Mutating a minibinder against Mycobacterium bovis GMP synthase

The target, the glutamine amidotransferase domain of this enzyme: PVLVVDFGAQYAQLIARRVREARVFSEVIPHTASIEEIRARQPVALVLSGGPASVYADGAPKLDPALLDLGVPVLGICYGFQAMAQALGGIVAHTGTREYGRTELKVLGGKLHSDLPEVQPVWMSHGDAVTAAPDGFDVVASSAGAPVAAFEAFDRRLAGVQYHPEVMHTPHGQQVLSRFLHDFAGLGAQ

The starting binder, of 64 residues: GPTEAEIREGYRRDLRAALREYRFKSRIVRAKGDEENARFVRQHYLDNTAELAEIYGEQLEAVR

Modelled complex:
């Protein structure tokens, strides 16, 4: 199955439903699950959910970097995107600009947003932003408050988005999730 | 699979998170005087909680 790693917000079940809508089995697992528990589930991909806290807050949910070395595709969403960036050597910073709600995304390239409008609305919910992508990643989208709003390393099958593709207020979000599942993970393609 | 009690606890947890987020975002966008975004924040909350009810309802039906 695809495992949705739940970082403690309302979104994990929505993500899991969107994966099922793409005709792929999904399960939700808490972020506190051990690497051994995750391996035992035999995941074909991981999706890292949004969470309620800043990556720098005391008690913030932690991403075990070993999850990024399991050899399966990983998509990070919102909090999961920032945790992935931090774990891989990117920079997450408080920039003073916050994006909450409907936000204009500019697509800069890459495979994750293939054939989607270059300018599109997305749903944002962040106070901090990724200001530098990890080495080896392409920056593939931006917004006014998020200079790195998405990044990908296709050869490593890793990607992340600052916005919420799983919600109805990101109109092209299902297509983005489908690109990850089909193109990065090779699932549901025929 | 999950028990009925576990499903109900998950639903309560997700609803609390949704309400907390709605209250927080609503405060921020209203402080900016952003009436259009305030309406989107409210609609987002309503749409998400309606969908959570559907998801958890399906899970409860599956274990009965």
């Amino acid at each position: 199955p695809v495992l949705v790693v739940d970082f403690g917000a309302q979104y994990a079940q929505l993500i899991a439903r969107r994966v099922r809508e793409a005709r792929v089995f999904s399960e939700v697992i808490p972020h506190t699950a051990s690497i051994e528990e995750i391996r035992a589930r035999q995941p074909v991909a991981l999706v890292l959910s949004g969470g309620p806290a800043s990556v720098y807050a005391d008690g913030a949910p932690k991403l075990d970097p070993a999850l990024l070395d399991l050899g399966v595709p990983v998509l990070g969403i919102c909090y999961g995107f920032q945790a992935m960036a931090q774990a891989l050597g990117g920079i997450v910073a408080h920039t003073g600009t916050r994006e909450y709600g409907r936000t204009e995304l500019k697509v800069l390239g890459g495979k994750l947003h293939s054939d989607l409008p270059e300018v599109q609305p997305v749903w944002m919910s962040h106070g901090d932003a990724v200001t530098a992508a990890p080495d080896g990643f392409d920056v593939v989208a931006s917004s006014a408050g998020a200079p790195v709003a998405a990044f990908e390393a296709f050869d490593r099958r890793l990607a992340g988005v600052q916005y919420h593709p799983e919600v109805m207020h990101t109109p092209h979000g299902q297509q983005v999730l489908s690109r990850f599942l089909h193109d990065f993970a090779g699932l549901g393609a025929q | 699979g999950p028990t009925e009690a576990e499903i109900r606890e998950g639903y309560r947890r997700d609803l609390r998170a949704a309400l907390r987020e709605y209250r927080f975002k609503s405060r921020i966008v209203r402080a900016k005087g952003d009436e259009e975004n305030a309406r989107f924040v409210r609609q987002h909350y309503l749409d998400n909680t309606a969908e959570l009810a559907e998801i958890y309802g399906e899970q409860l039906e599956a274990v009965r």

At one end of the site, the target offers Gln10, Tyr11, Gln13 and Leu14 beside the positively charged Arg17 and Arg18. At the other lie its aromatic Tyr100 and Trp123, along with Arg102, Ser125 and a loop bearing Val167, Met168 and His169. The binder meets this surface with two helices.

All structures and outcomes here are computational predictions, not experimental measurements. Each design is made from the running best, initially the starting binder, and compared with it.

Problem. In the binder's second helix, Glu51 forms salt bridges with target Arg17 and Arg18, and Leu52 rests against target Leu14. What does E51K/L52R do?

Solution. The design scores below the running best. Lys51 still touches target Leu14 but loses both salt bridges and brings positive charge close to Arg17. Arg52 hydrogen-bonds to target Gln10. Replacing attraction with repulsion is a likely cause, though the two mutations are not separated.

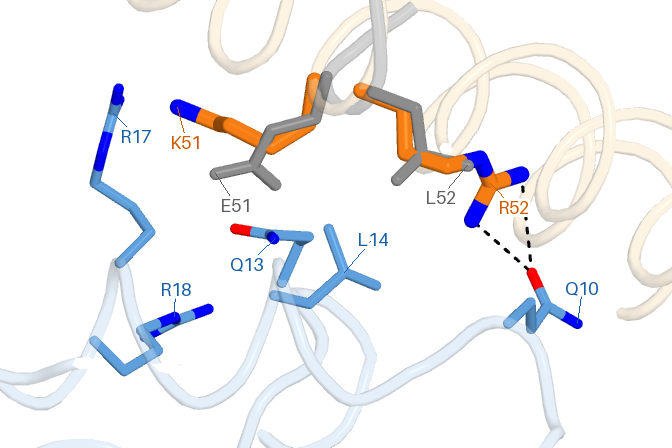
E51K/L52R near target Gln10, Leu14, Arg17 and Arg18, with old side chains in gray, new ones in orange and target residues in blue. In every panel, a dashed line is a polar contact in that particular model; the discussion ignores those that don't recur across predictions.

Problem. Binder Phe24, in the first helix, lies against target Tyr100. How does F24M fare?

Solution. It scores level with the running best. Methionine only grazes the tyrosine, which suggests that this ring contact contributes little.

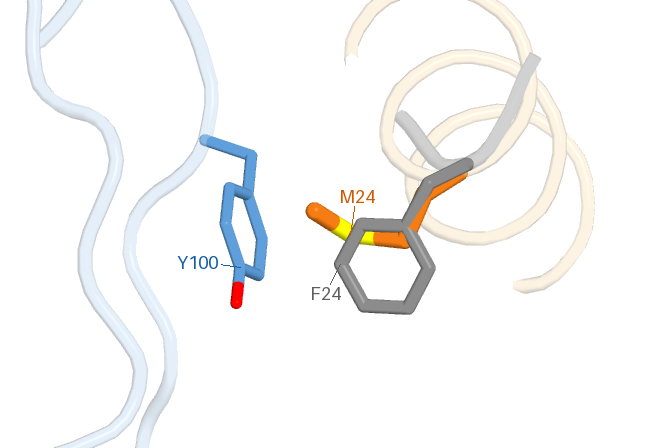
F24M beside target Tyr100.

Problem. L52V shortens the binder leucine that contacts target Leu14. What follows?

Solution. The calculation has no preference. Valine still reaches target Leu14, so a smaller hydrophobic side chain seems sufficient.

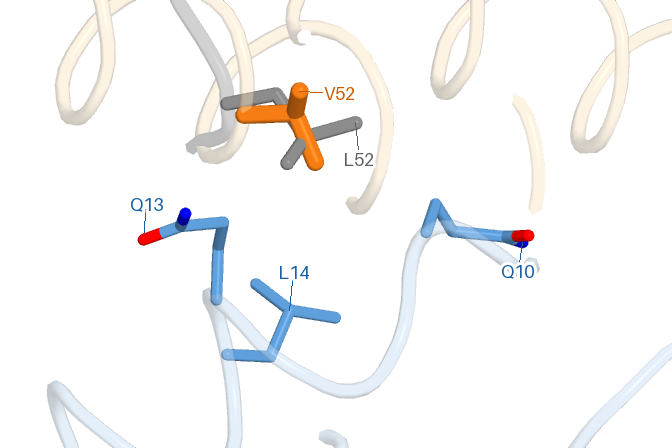
L52V with target Gln10, Gln13 and Leu14.

Problem. Binder Phe40, in the second helix, sits against target Arg102 and Trp123. What is the effect of F40L?

Solution. F40L is favored by the calculation and joins the running best. Leucine keeps both contacts. Elsewhere, binder Val29 meets target Tyr100 and binder Glu36 forms a salt bridge with target Arg102, while binder Asp47 loses its hydrogen bond to target His169. The smaller side chain may let its neighbors settle closer in this background.

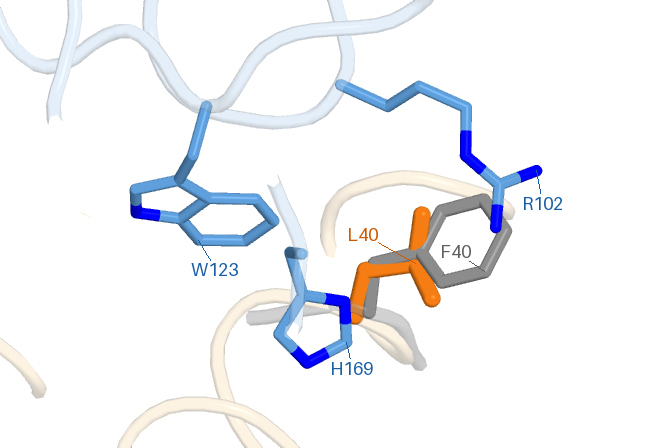
F40L with target Arg102, Trp123 and His169.

Problem. Binder Gln43 touches target His169, while Leu52 now only brushes target Gln10, Gln13 and Leu14. How does Q43S/L52F compare?

Solution. The score is about the same. Ser43 hydrogen-bonds to target His169, and Phe52 presses against target Gln10 and Leu14. Binder Asp14 and Ala18 lose contact with that glutamine, perhaps offsetting the gains.

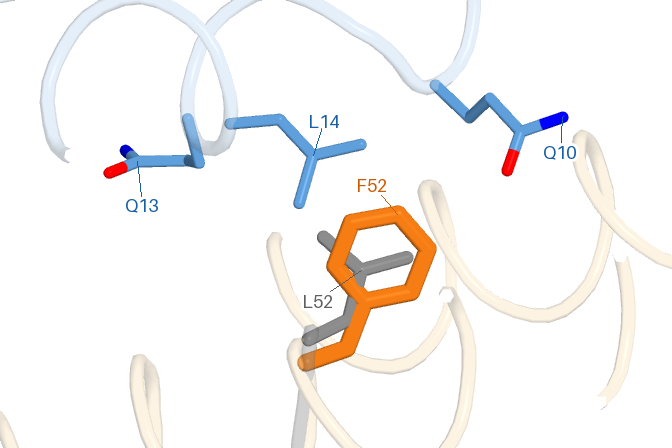
L52F with target Gln10, Gln13 and Leu14.

Problem. Binder Pro2, in the opening loop, has no lasting target contact, and Lys32, in the first helix, hydrogen-bonds to the backbone of target Arg98. What comes of P2K/K32E?

Solution. The pair is neutral by the score. Lys2 skims target Gln13, and Glu32 forms a salt bridge with target Arg98. Trading one polar contact for another may bring little net benefit.

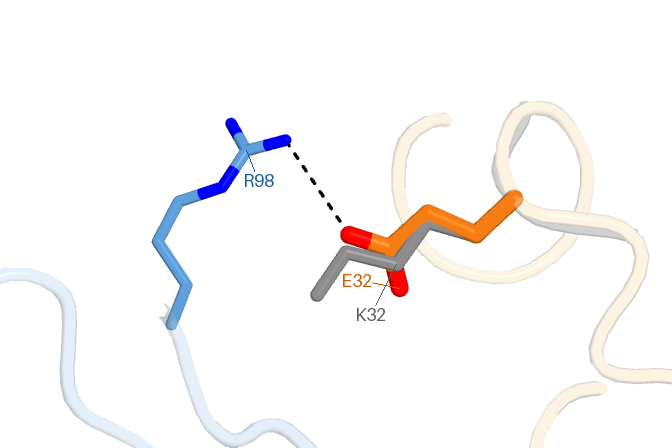
K32E beside target Arg98.

Problem. Binder Asp47, in the second helix, rests on target Met168. What happens when D47E lengthens it?

Solution. The design ties with the running best. Glu47 hydrogen-bonds to target His169 instead, while binder Asn48 and Glu51 lose contact with target Leu14. The contacts seem rearranged without being improved.

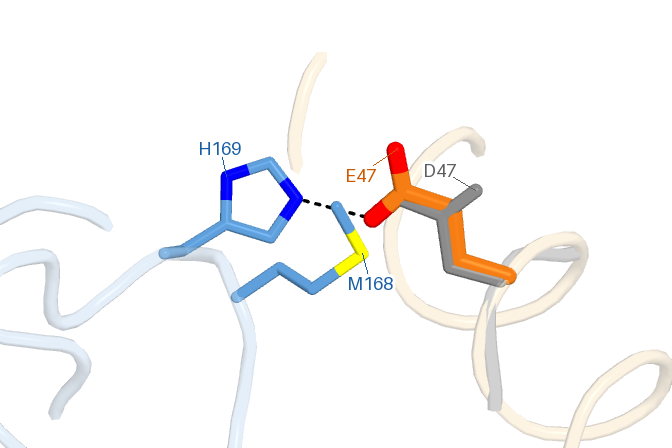
D47E with target Met168 and His169.

Problem. Binder Val29, in the first helix, contacts target Tyr100. Binder His44, in the second, hydrogen-bonds to target Tyr11 and Trp123 and nestles among Trp123, Val167 and His169. How does V29E/H44G score?

Solution. It is inferior by the score. Glu29 hardly reaches target Tyr100, and Gly44 keeps only faint contact with target Trp123 and His169. Removing a well-connected ring probably leaves a gap, and glycine tends to destabilize helices, but V29E may share the cost.

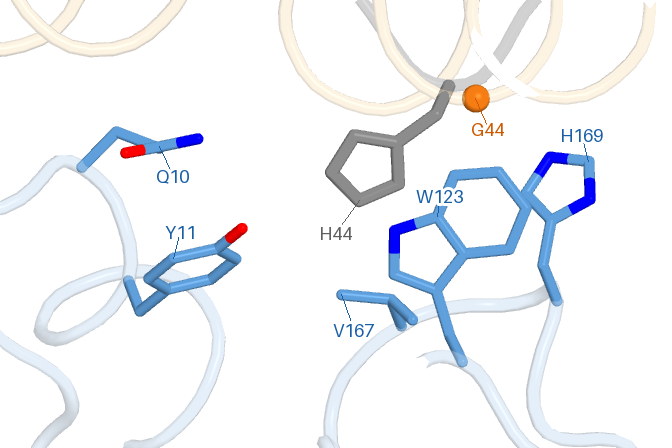
H44G with target Tyr11, Trp123, Val167 and His169.

Problem. Binder Lys25, in the first helix, lies along target Tyr100, and Gln43 touches target His169. What does K25M/Q43E do?

Solution. This design scores above the running best, and both mutations are carried forward. Met25 reaches target Trp123 and Ser125 as well as Tyr100. Glu43 stays against target His169, which binder Leu40 now also contacts, adding a backbone hydrogen bond. Shedding a positive charge beside the aromatic rings may help, as may an acid near the histidine, but neither mutation can be credited alone.

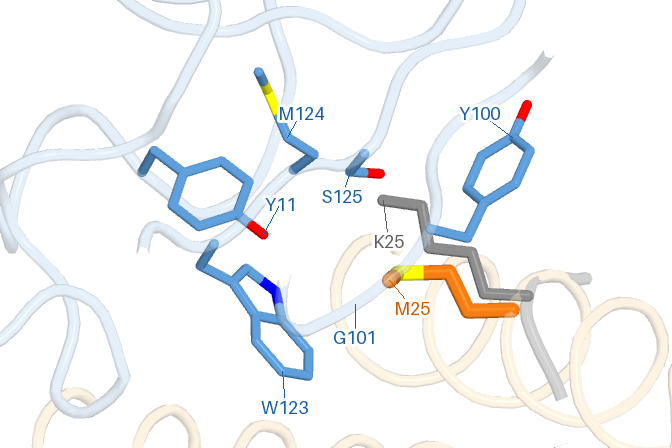
K25M with target Tyr100, Trp123 and Ser125.

Problem. Binder Met25 contacts target Tyr100, Trp123 and Ser125, and Leu40 contacts target Arg102, Trp123 and His169. What is the result of M25I/L40M?

Solution. The calculation rates it about equal. Ile25 retains only target Tyr100, while Met40 reproduces the leucine's contacts. Both positions appear to accept other hydrophobic shapes.

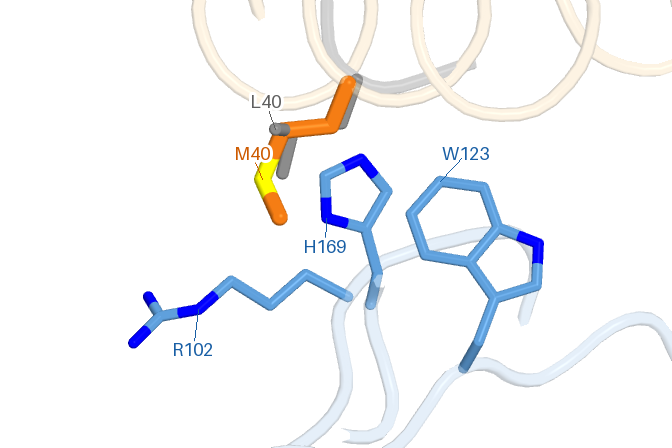
L40M with target Arg102, Trp123 and His169.

Problem. L40F restores the binder's original ring where leucine meets target Arg102, Trp123 and His169. How does it fare?

Solution. The score hardly moves. Phenylalanine keeps all three contacts and the backbone hydrogen bond. Leucine's earlier advantage may therefore depend on the surrounding sequence, and the contacts do not show why it disappears.

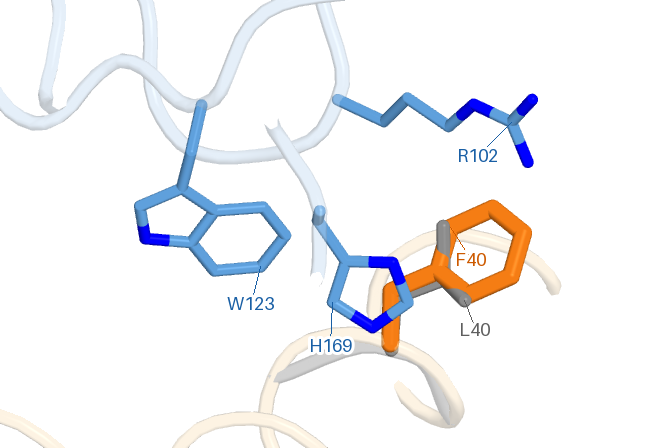
L40F with target Arg102, Trp123 and His169.

Problem. Binder Ala17, in the first helix, touches target Ala9 and Gln10, and Glu43 touches target His169. What does A17D/E43D change?

Solution. By the score, very little. Asp17 keeps only target Ala9, and Asp43 shifts to target Met168. The particular contacts given up seem dispensable.

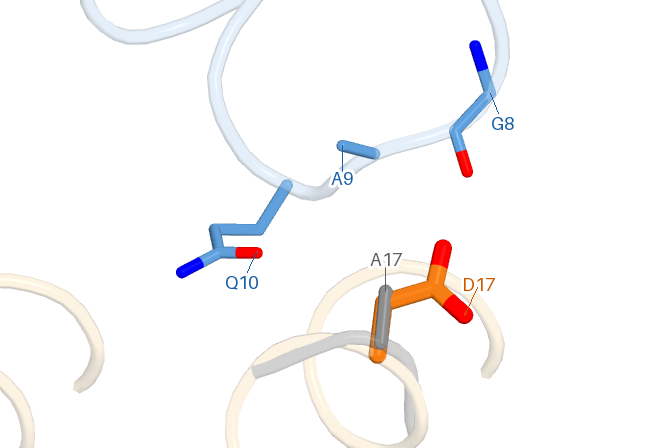
A17D with target Gly8, Ala9 and Gln10.

Problem. In the binder's second helix, Asn37 touches target Gly101 and hydrogen-bonds to the backbone of Arg102, while Glu58 forms a salt bridge with target Arg17. How does N37Q/E58H compare?

Solution. It scores on a par with the running best. Gln37 preserves the asparagine's contacts and also leans on target Arg102, whereas His58 finds no stable partner. The lost bridge may be redundant, since binder Glu51 and Glu54 also engage target Arg17.

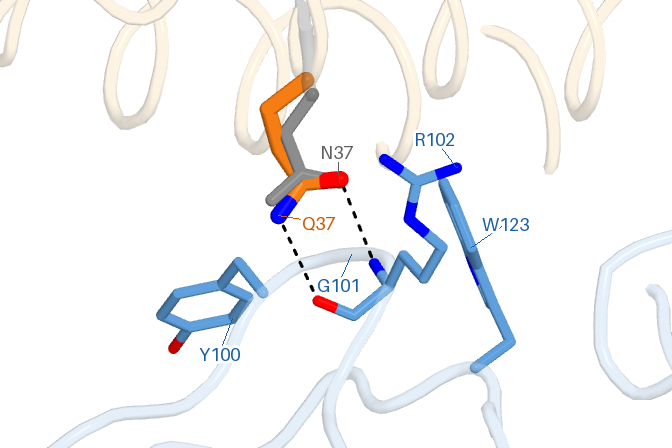
N37Q with target Tyr100, Gly101, Arg102 and Trp123.

Problem. Binder Glu54, in the second helix, also forms a salt bridge with target Arg17. What is the effect of E54M?

Solution. It is neither favored nor disfavored. Met54 makes no persistent target contact, so this bridge appears expendable while the neighboring acids remain.

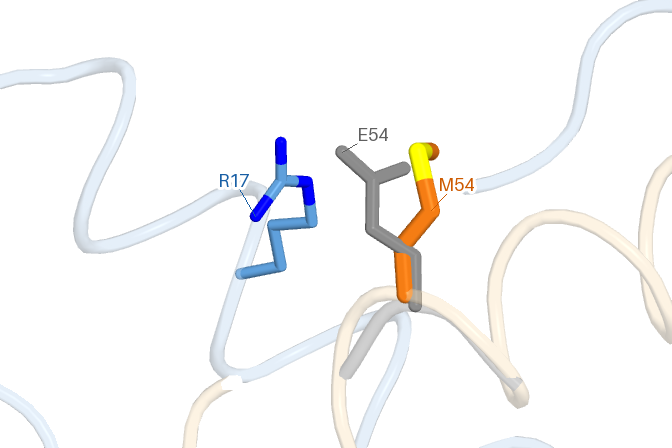
E54M beside target Arg17.

Problem. Binder Val29 contacts target Tyr100, and Ile55, in the second helix, fits against target Gln13, Leu14 and Arg17. What follows from V29E/I55L?

Solution. The design is disfavored by the calculation. Glu29 again scarcely meets target Tyr100, Leu55 loses target Leu14, and binder Leu40 loses its backbone hydrogen bond to target His169. Both mutations reduce hydrophobic contact, a plausible cause. V29E has now appeared in two lower-scoring designs, which makes it suspect without isolating its effect.

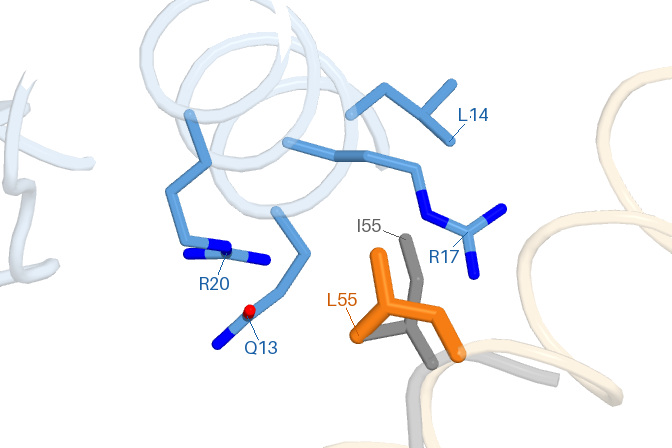
I55L with target Gln13, Leu14 and Arg17.

Problem. Binder Met25 spans target Tyr100, Trp123 and Ser125. How does M25I do on its own?

Solution. It matches the running best. Isoleucine touches only target Tyr100, so methionine's longer reach seems unnecessary. Binder Val29 also loses its contact with that tyrosine, at no evident cost.

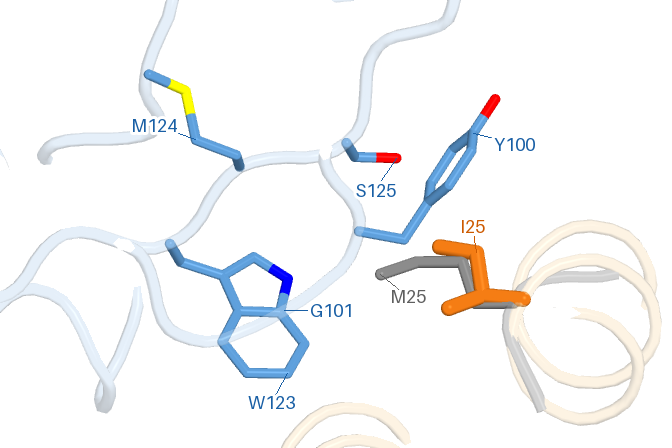
M25I with target Tyr100, Trp123 and Ser125.

Problem. Binder Lys32 now makes only glancing contact with target Arg98. What does K32F do?

Solution. The score is essentially unchanged. An aromatic ring can stack against arginine, but this one remains at the fringe of target Arg98, probably too loosely placed to contribute.

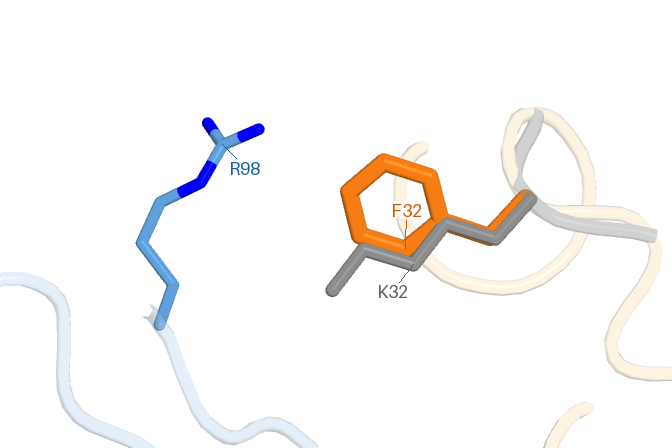
K32F beside target Arg98.

Problem. M25A removes most of the binder side chain that meets target Tyr100, Trp123 and Ser125. What is the outcome?

Solution. The design scores about the same as the running best. Alanine keeps only target Tyr100. Methionine's extra contacts are thus an unlikely explanation for the gain from K25M/Q43E, leaving removal of the lysine, addition of the acid, or both as candidates.

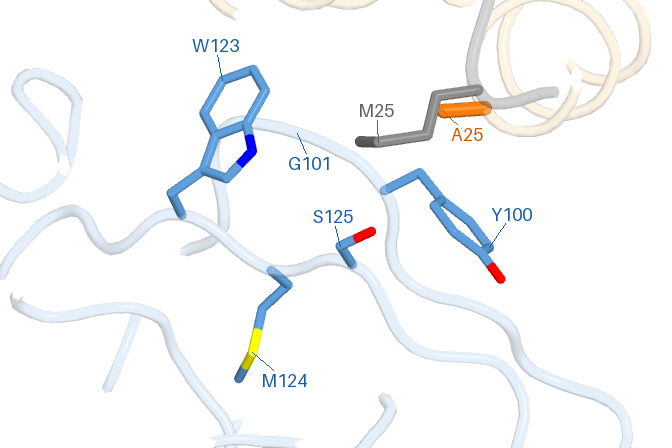
M25A with target Tyr100, Trp123 and Ser125.

The overall best design carries K25M/F40L/Q43E. It scores far above the starting binder, and its interface is predicted with confidence.

Its sequence: GPTEAEIREGYRRDLRAALREYRFMSRIVRAKGDEENARLVREHYLDNTAELAEIYGEQLEAVR

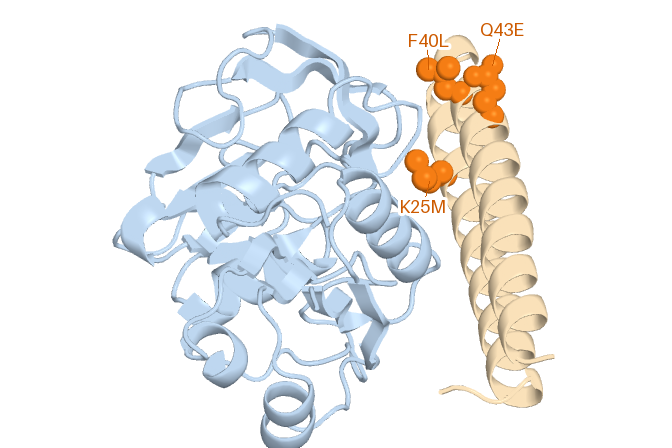
The final complex, with the target in pale blue, the binder in pale orange and side chains that differ from the start as orange spheres.

Against this target, the predictions favor nonpolar side chains facing its Tyr100 and Trp123. At binder position 25, methionine, isoleucine and alanine score alike. At position 40, leucine brings a gain, though methionine and phenylalanine keep pace in the later background. An acid at 43, near the target's His169 loop, belongs to the favored combination. Binder Glu21 and Val41 contact target Tyr11 and Trp123 respectively, but their importance is untested.

The predictions also favor keeping binder His44 among target Tyr11, Trp123 and Val167, Glu51 beside target Arg17 and Arg18, and Ile55 against target Leu14, although the evidence for each comes from paired mutations. Binder position 52 accepts hydrophobic side chains of several sizes, and the salt bridge from either 54 or 58 can be spared. The combinations to avoid, by the calculation, are positive charges at 51 and 52, and glutamate at 29 together with either glycine at 44 or leucine at 55.